The target was ferredoxin:thioredoxin reductase: MKKKTPADARRFVEMVASHQGWELNPDKAFLTDIVDGLAANFNRYGYFLCPCRDGSGTREHDKDIICPCDYNVRDQEEYGHCFCGLFLDARFKASGKPVRQIPERRPEELDTPPHE

The starting design was a 94-residue helical minibinder: SPADGLSNDELVKLYGLMVRIARRNPRADYSTVDNLQMPAMKGQVDVLDAEPGSPEAARARRQFIAALVDFAAEVERIAGISLEELVARVKRAR

Structure prediction before any mutation:
Amino acid sequence: MKKKTPADARRFVEMVASHQGWELNPDKAFLTDIVDGLAANFNRYGYFLCPCRDGSGTREHDKDIICPCDYNVRDQEEYGHCFCGLFLDARFKASGKPVRQIPERRPEELDTPPHE
Amino acid sequence: SPADGLSNDELVKLYGLMVRIARRNPRADYSTVDNLQMPAMKGQVDVLDAEPGSPEAARARRQFIAALVDFAAEVERIAGISLEELVARVKRAR
Repeated sequence: MKKKTPADARRFVEMVASHQGWELNPDKAFLTDIVDGLAANFNRYGYFLCPCRDGSGTREHDKDIICPCDYNVRDQEEYGHCFCGLFLDARFKASGKPVRQIPERRPEELDTPPHE
Repeated sequence: SPADGLSNDELVKLYGLMVRIARRNPRADYSTVDNLQMPAMKGQVDVLDAEPGSPEAARARRQFIAALVDFAAEVERIAGISLEELVARVKRAR
């Protein structure tokens, strides 16, 4: 498995944001922490597992929370940003409103059971 | 602390368990993300990136445990689950 650096993860999230028309969180320290978490998760699991959620450690069970997660669009529509606060709706970013904790949209039955 | 006896893999599981509990609890606020969860996530990154057996790995592990203990205090406040119980849950998981 090829290791990814934080720079690789940064390029990935910038590419996702560009393709989707999303903005990145303007808090540089927070963005750095999320990007570092994505790189570490890739190196541990082989995919960019959301660093703000608990994954099973298998791609099949984690598909919905591989960055960008399945809940991103609905969370941006309702709250202006995704669950982790990494991706922002463009109008939300322009508003200058702070990113805040939002409810978990992921169905609770998908939460990770313990996995070896 | 109760976390001192966990392997690094078990510490990662402890982090994940606390994230799951905290991020579904309406009593959590954004201070959980900025002040407690994010330092623990950074601690996890540092532990996973450090060369096994190095002084950096030992330092990273101590810092990760310290961040997890601080995060666990918030989990206890919002959910009523002690660090001791969280550790027990991690040990029961397979």

The site combined a target helix bearing Phe30, Asp33, Gly37, Ala40 and Arg44 with loops at Pro51 to Asp54, Phe83 to Gly85 and Val99 to Gln101, and an acidic stretch from Glu104 to Asp111. The binder's first helix presented several arginines to this surface, and its second offered mostly hydrophobic side chains. Nothing was measured in a laboratory; structures and outcomes alike were computed predictions.

The predicted affinity of the Val45 to Gln variant, set against the starting design, came out about even. In the binder's second helix, either side chain rested on target Ala40. Elsewhere, binder Gln37 gained a hydrogen bond to the backbone of target Pro51, while binder Met41 lost touch with target Asp33. The start remained the running best.

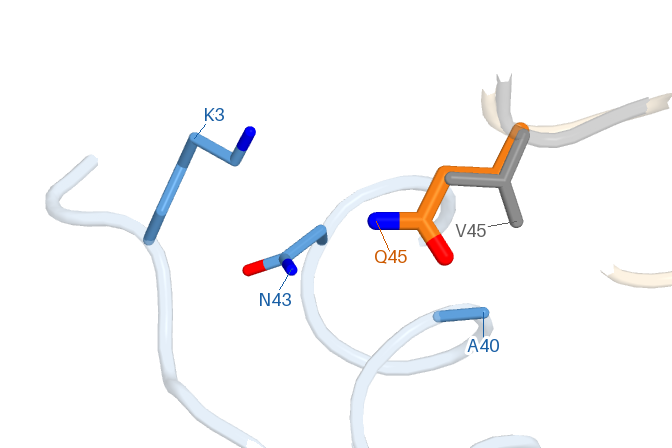
Binder Val45 to Gln, with the old side chain overlaid in gray, the new one in orange, and target Lys3, Ala40 and Asn43 in blue. In every panel, a dashed line is a polar contact in that particular model; the description keeps to bonds found in a majority of the models.

Met41 to Phe, within the binder's second helix, strongly favored predicted binding. Methionine had touched target Asp33, Gly37 and Pro51; phenylalanine kept the latter two and added Ala40 and Asn41. Glycine leaves a shallow hollow on a helix, and a flat, rigid ring probably covered the one at target Gly37 better than a flexible chain. The backbones of binder Arg23 and Asn25 also gained hydrogen bonds to target Gln101. This variant became the running best.

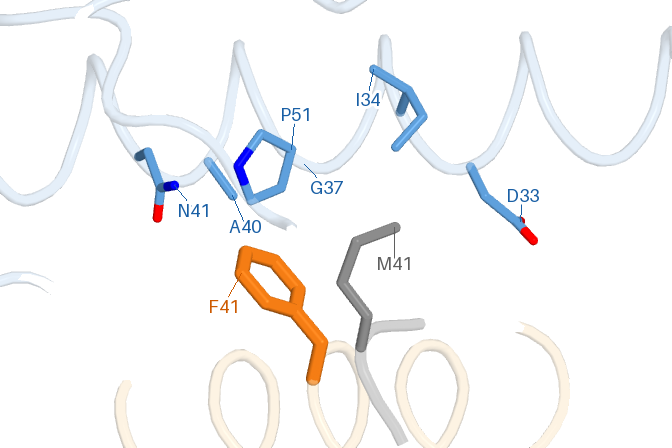
Binder Met41 to Phe beside target Gly37, Ala40, Asn41 and Pro51.

Consider Tyr30 to Leu, in the same helix. It hurt predicted binding severely. Tyrosine had lain against target Phe30, Cys84, Val99, Arg100 and Gln101 and hydrogen-bonded to the Cys84 backbone. With leucine, the binder could not be placed reliably, suggesting that a smaller, branched side chain could not span this patch. Tyrosine was retained.

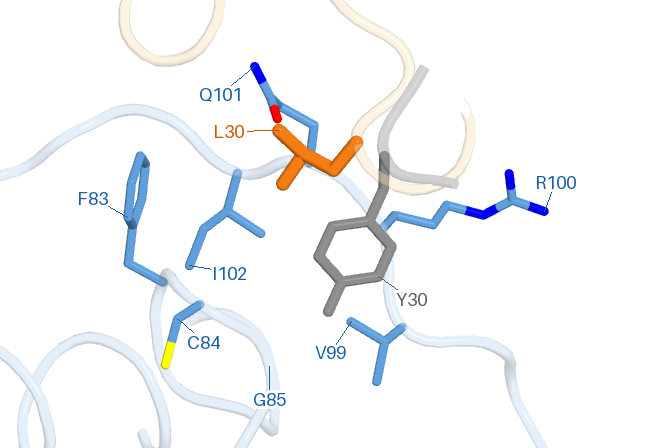
Binder Tyr30 to Leu, overlaid on the earlier pose near target Cys84, Val99, Arg100 and Gln101.

The computed affinity of the Gln37 to Arg variant came out behind the running best. Arginine preserved this second-helix position's hydrogen bond to the target Pro51 backbone and also touched Cys52. However, binder Arg23 lost its own contact with that cysteine, and binder Asn25 lost its bond to target Gln101. The longer, charged side chain may have crowded its neighbors, and it was not kept.

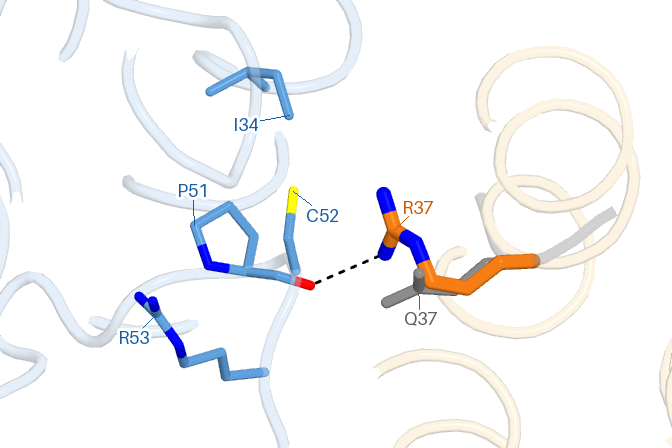
Binder Gln37 to Arg beside target Ile34, Pro51, Cys52 and Arg53.

Phe41 to Tyr together with Gln44 to Asp, both in the second helix, strongly disfavored modelled binding. Phe41 had covered target Gly37 and its surroundings, while Gln44 had only grazed target Arg44. The variant had no dependable pose and was set aside. Burying a hydroxyl at position 41 could have been costly, but the two effects could not be separated.

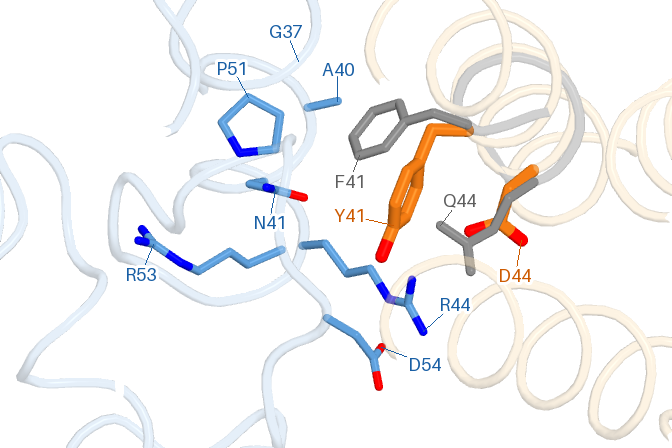
Binder Phe41 to Tyr and Gln44 to Asp, overlaid on the earlier pose near target Gly37, Asn41, Arg44 and Pro51.

Take Lys13 to Asp with Tyr30 to Phe. The pair helped predicted binding greatly and was carried forward. Position 13, in the first helix, made no steady target contact before or after. Binder Phe30 kept the packing partners of tyrosine while giving up the hydrogen bond to target Cys84, so the hydroxyl appeared dispensable. Binder Asp49 also gained a salt bridge to target Arg44. The contacts did not fully explain so large a gain, and neither substitution could be credited alone.

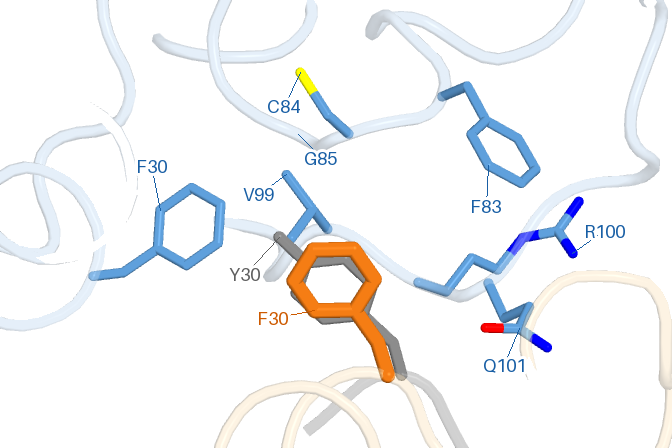
Binder Tyr30 to Phe among target Phe30, Cys84, Val99, Arg100 and Gln101.

In expected affinity, the Gln37 to Met variant fell far behind the running best. Glutamine had touched target Cys52 and hydrogen-bonded to the Pro51 backbone. Methionine is similar in size but cannot donate such a bond, and no convincing complex emerged. Since arginine had kept the bond yet also lost ground, the position seemed to need both a donor and a suitable shape. Glutamine stayed.

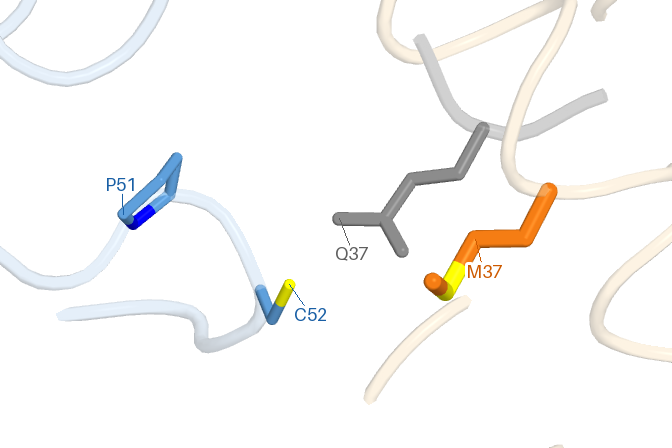
Binder Gln37 to Met beside target Pro51 and Cys52.

Arg20 to His in the first helix, combined with Met38 to His in the second, heavily disfavored predicted binding. Arg20 had formed a salt bridge with target Asp54, touched Asp111 and hydrogen-bonded to Thr112, while Met38 had leaned on target Asp33. The variant's placement was uncertain, and it was dropped. Histidine, compact and mostly uncharged, may have been a poor replacement at either position.

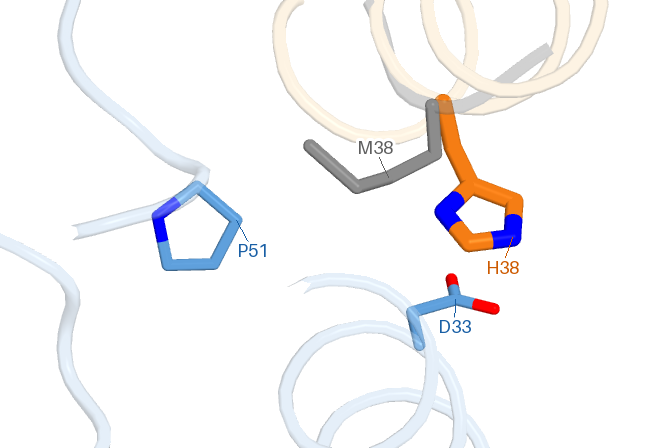
Binder Met38 to His, overlaid on the earlier pose near target Asp33 and Pro51.

Next came Arg23 to Gln with Asp49 to Trp. Together they hurt modelled binding badly. From the first helix, Arg23 had lain against target Cys52 and Phe83, with hydrogen bonds to Cys52 and Gln101; from the second, Asp49 had paired with target Arg44. No reliable pose remained to show whether shorter reach, lost charge or added bulk was responsible. Neither substitution was kept.

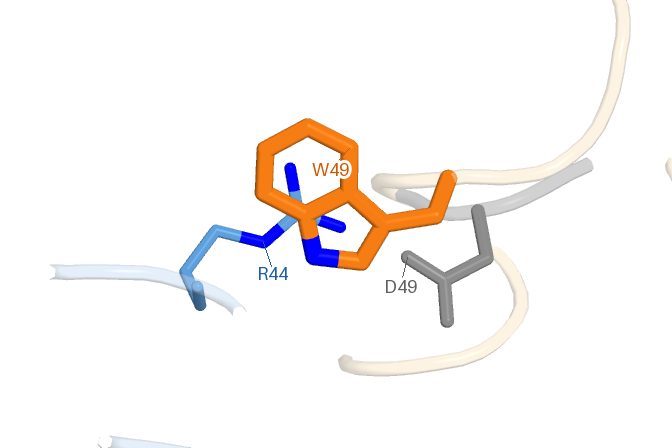
Binder Asp49 to Trp, overlaid on the earlier pose near target Arg44.

The predicted affinity of the Lys42 to Tyr variant trailed the running best. This second-helix lysine had formed a salt bridge with target Asp33. Tyrosine instead touched target Asp36 and Gly37 and hydrogen-bonded to the backbones of Asp33 and Gly37. On this acidic part of the target, those additions apparently did not repay the loss of a positive charge, and lysine stayed.

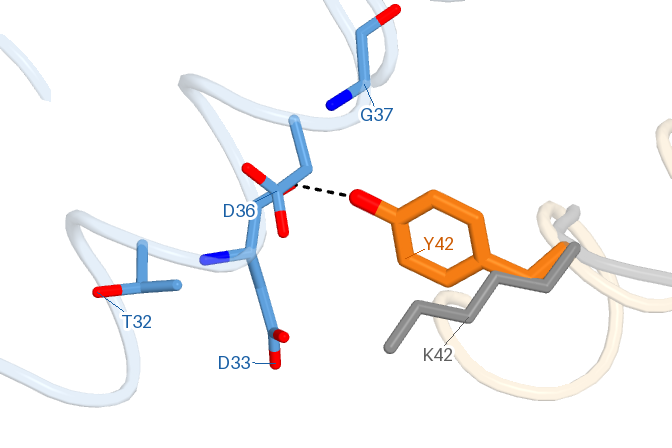
Binder Lys42 to Tyr beside target Asp33, Asp36 and Gly37.

Gly16 to Lys in the binder's first helix, made with Phe30 to Tyr, strongly disfavored computed binding. Lysine settled against target Asp54, which glycine had only brushed, but the ring at position 30 lost target Cys84 and Arg100. Hydrogen bonds from the backbones of binder Ala22 and Asn25 to target Gln101 also disappeared. Tyrosine had made fuller contact in earlier designs, so the added lysine may have contributed to the poorer fit. The pair was discarded.

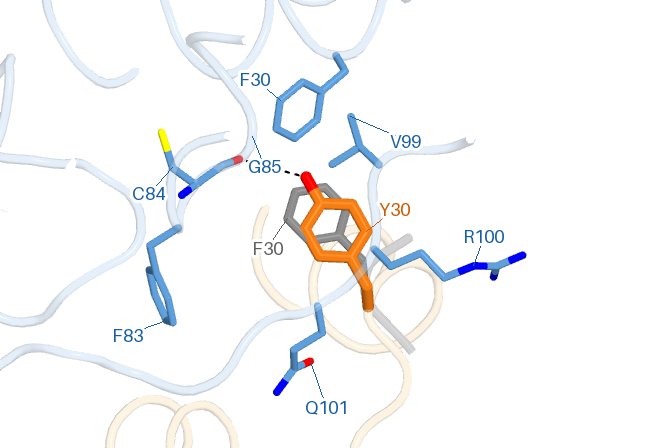
Binder Phe30 to Tyr among target Phe30, Cys84, Val99, Arg100 and Gln101.

Consider Asp34 to His, in the second helix. It helped predicted binding. Aspartate had touched target Phe30 but held its negative charge close to target Asp33. Histidine fitted against target Phe30, Asp33 and Ile34 and hydrogen-bonded to Asp33, probably turning a repulsion into an attraction while covering more surface. This variant became the running best.

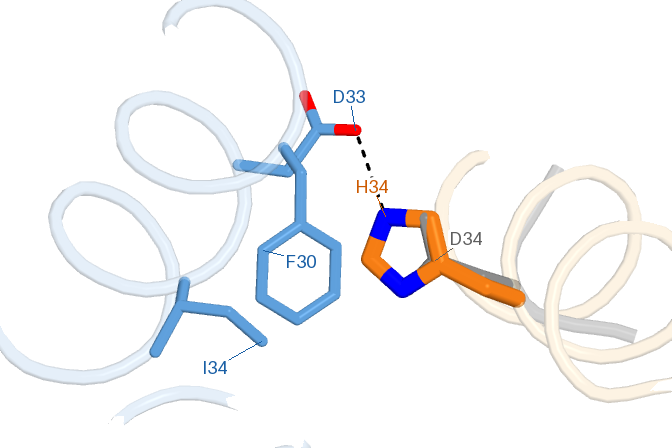
Binder Asp34 to His beside target Phe30, Asp33 and Ile34.

The modelled affinity of the binder's Phe30 to Pro variant came out far behind the running best. The binder adopted a different pose, in which proline merely skimmed target Val73 and Glu77 and reached none of the ring's partners around Cys84 and Val99. Proline removed the aromatic surface and may also have distorted the local backbone. It was not retained.

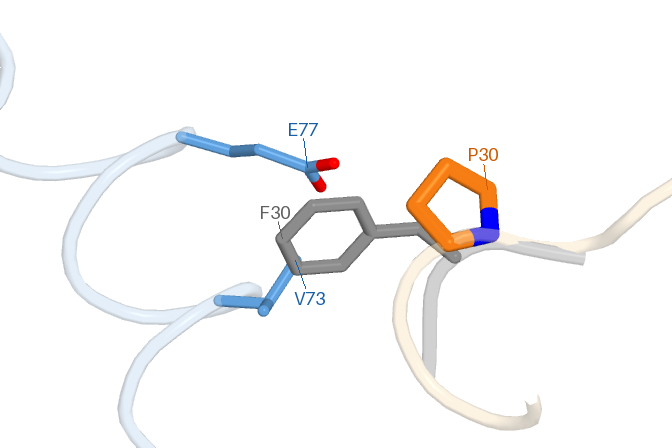
Binder Phe30 to Pro, with the old binder overlaid, near target Val73 and Glu77.

Arg24 to Asn with Phe30 to Arg, both on the binder's contact face, greatly disfavored predicted binding. From the first helix, Arg24 had lain along target Glu104 and Glu108, hydrogen-bonded to the Arg106 backbone and formed a salt bridge with Asp111. The pose shifted, and neither new residue held a steady target contact. Either loss might have accounted for the decline, and both substitutions were dropped.

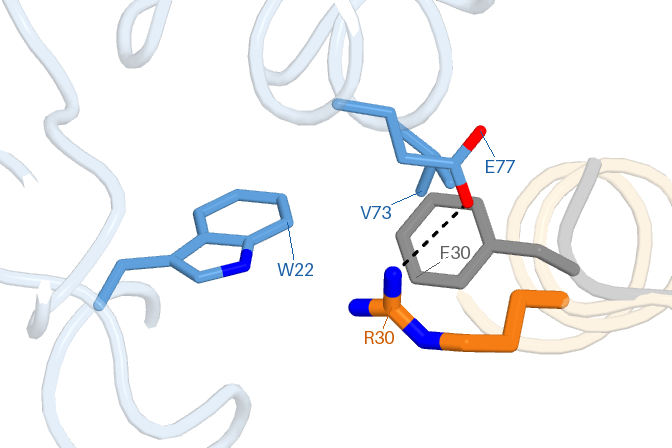
Binder Phe30 to Arg, with the old binder overlaid, near target Trp22, Val73 and Glu77.

Take His34 to Tyr. It hurt computed binding. Tyrosine still touched target Phe30 and Asp33 and hydrogen-bonded to the latter, but it lost Ile34. The smaller histidine ring seemed to fit this corner more closely, and it stayed.

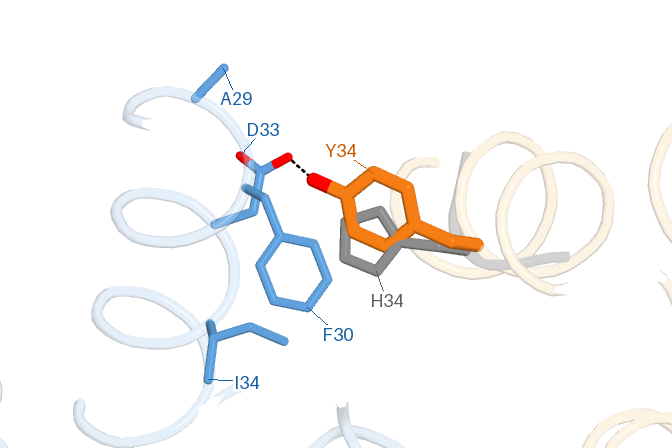
Binder His34 to Tyr beside target Ala29, Phe30, Asp33 and Ile34.

The predicted affinity of the variant combining Arg20 to Asn and Leu48 to Pro came out about even with the running best. Asn20 kept contact with target Asp111 but lost the salt bridge to Asp54, and Pro48, in the second helix, scarcely reached target Arg44, where leucine had rested. New hydrogen bonds from binder Gln44 to that arginine, and contact between binder Ala28 and target Gln101, may have compensated. The running best was unchanged.

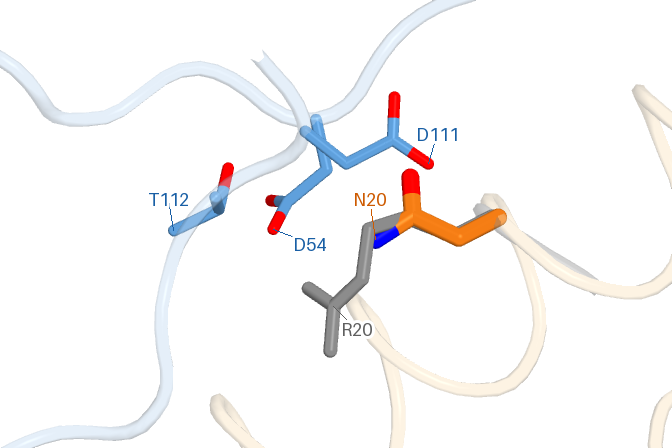
Binder Arg20 to Asn beside target Asp54, Asp111 and Thr112.

The best design overall carried Lys13 to Asp, Tyr30 to Phe, Asp34 to His and Met41 to Phe. Its interface was modelled with confidence, and it ranked far above the start in predicted binding: SPADGLSNDELVDLYGLMVRIARRNPRADFSTVHNLQMPAFKGQVDVLDAEPGSPEAARARRQFIAALVDFAAEVERIAGISLEELVARVKRAR

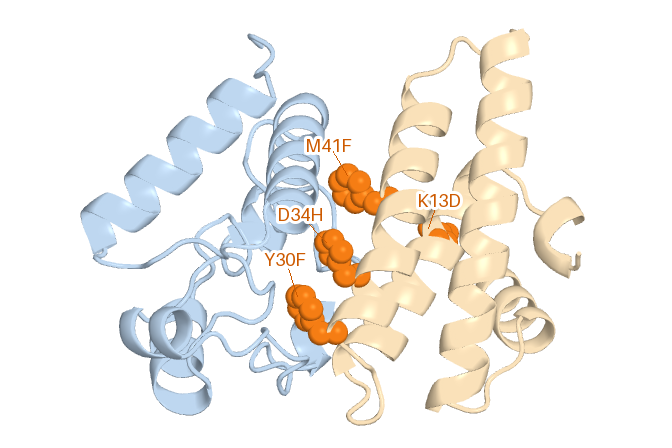
The whole complex, with the target pale blue, the binder pale orange and side chains that differ from the start as orange spheres.

Against this target, the predictions favored two phenylalanines on the binder's second helix: one at position 30, against target Phe30, Cys84 and Val99 to Gln101, and one at 41, over target Gly37 and Pro51. Around them they favored polar residues matched to their partners, with binder His34 and Lys42 near target Asp33 and binder Gln37 bonding to the target backbone at Pro51 and Cys52. On the first helix, Arg23 met the target loops and Arg24 the acidic stretch, although neither was tested alone, while the salt bridge from Arg20 appeared replaceable in one setting. The predictions disfavored leucine or proline at binder position 30, an acid or a larger ring at 34, methionine or arginine at 37, and trading the charge at 42 for tyrosine.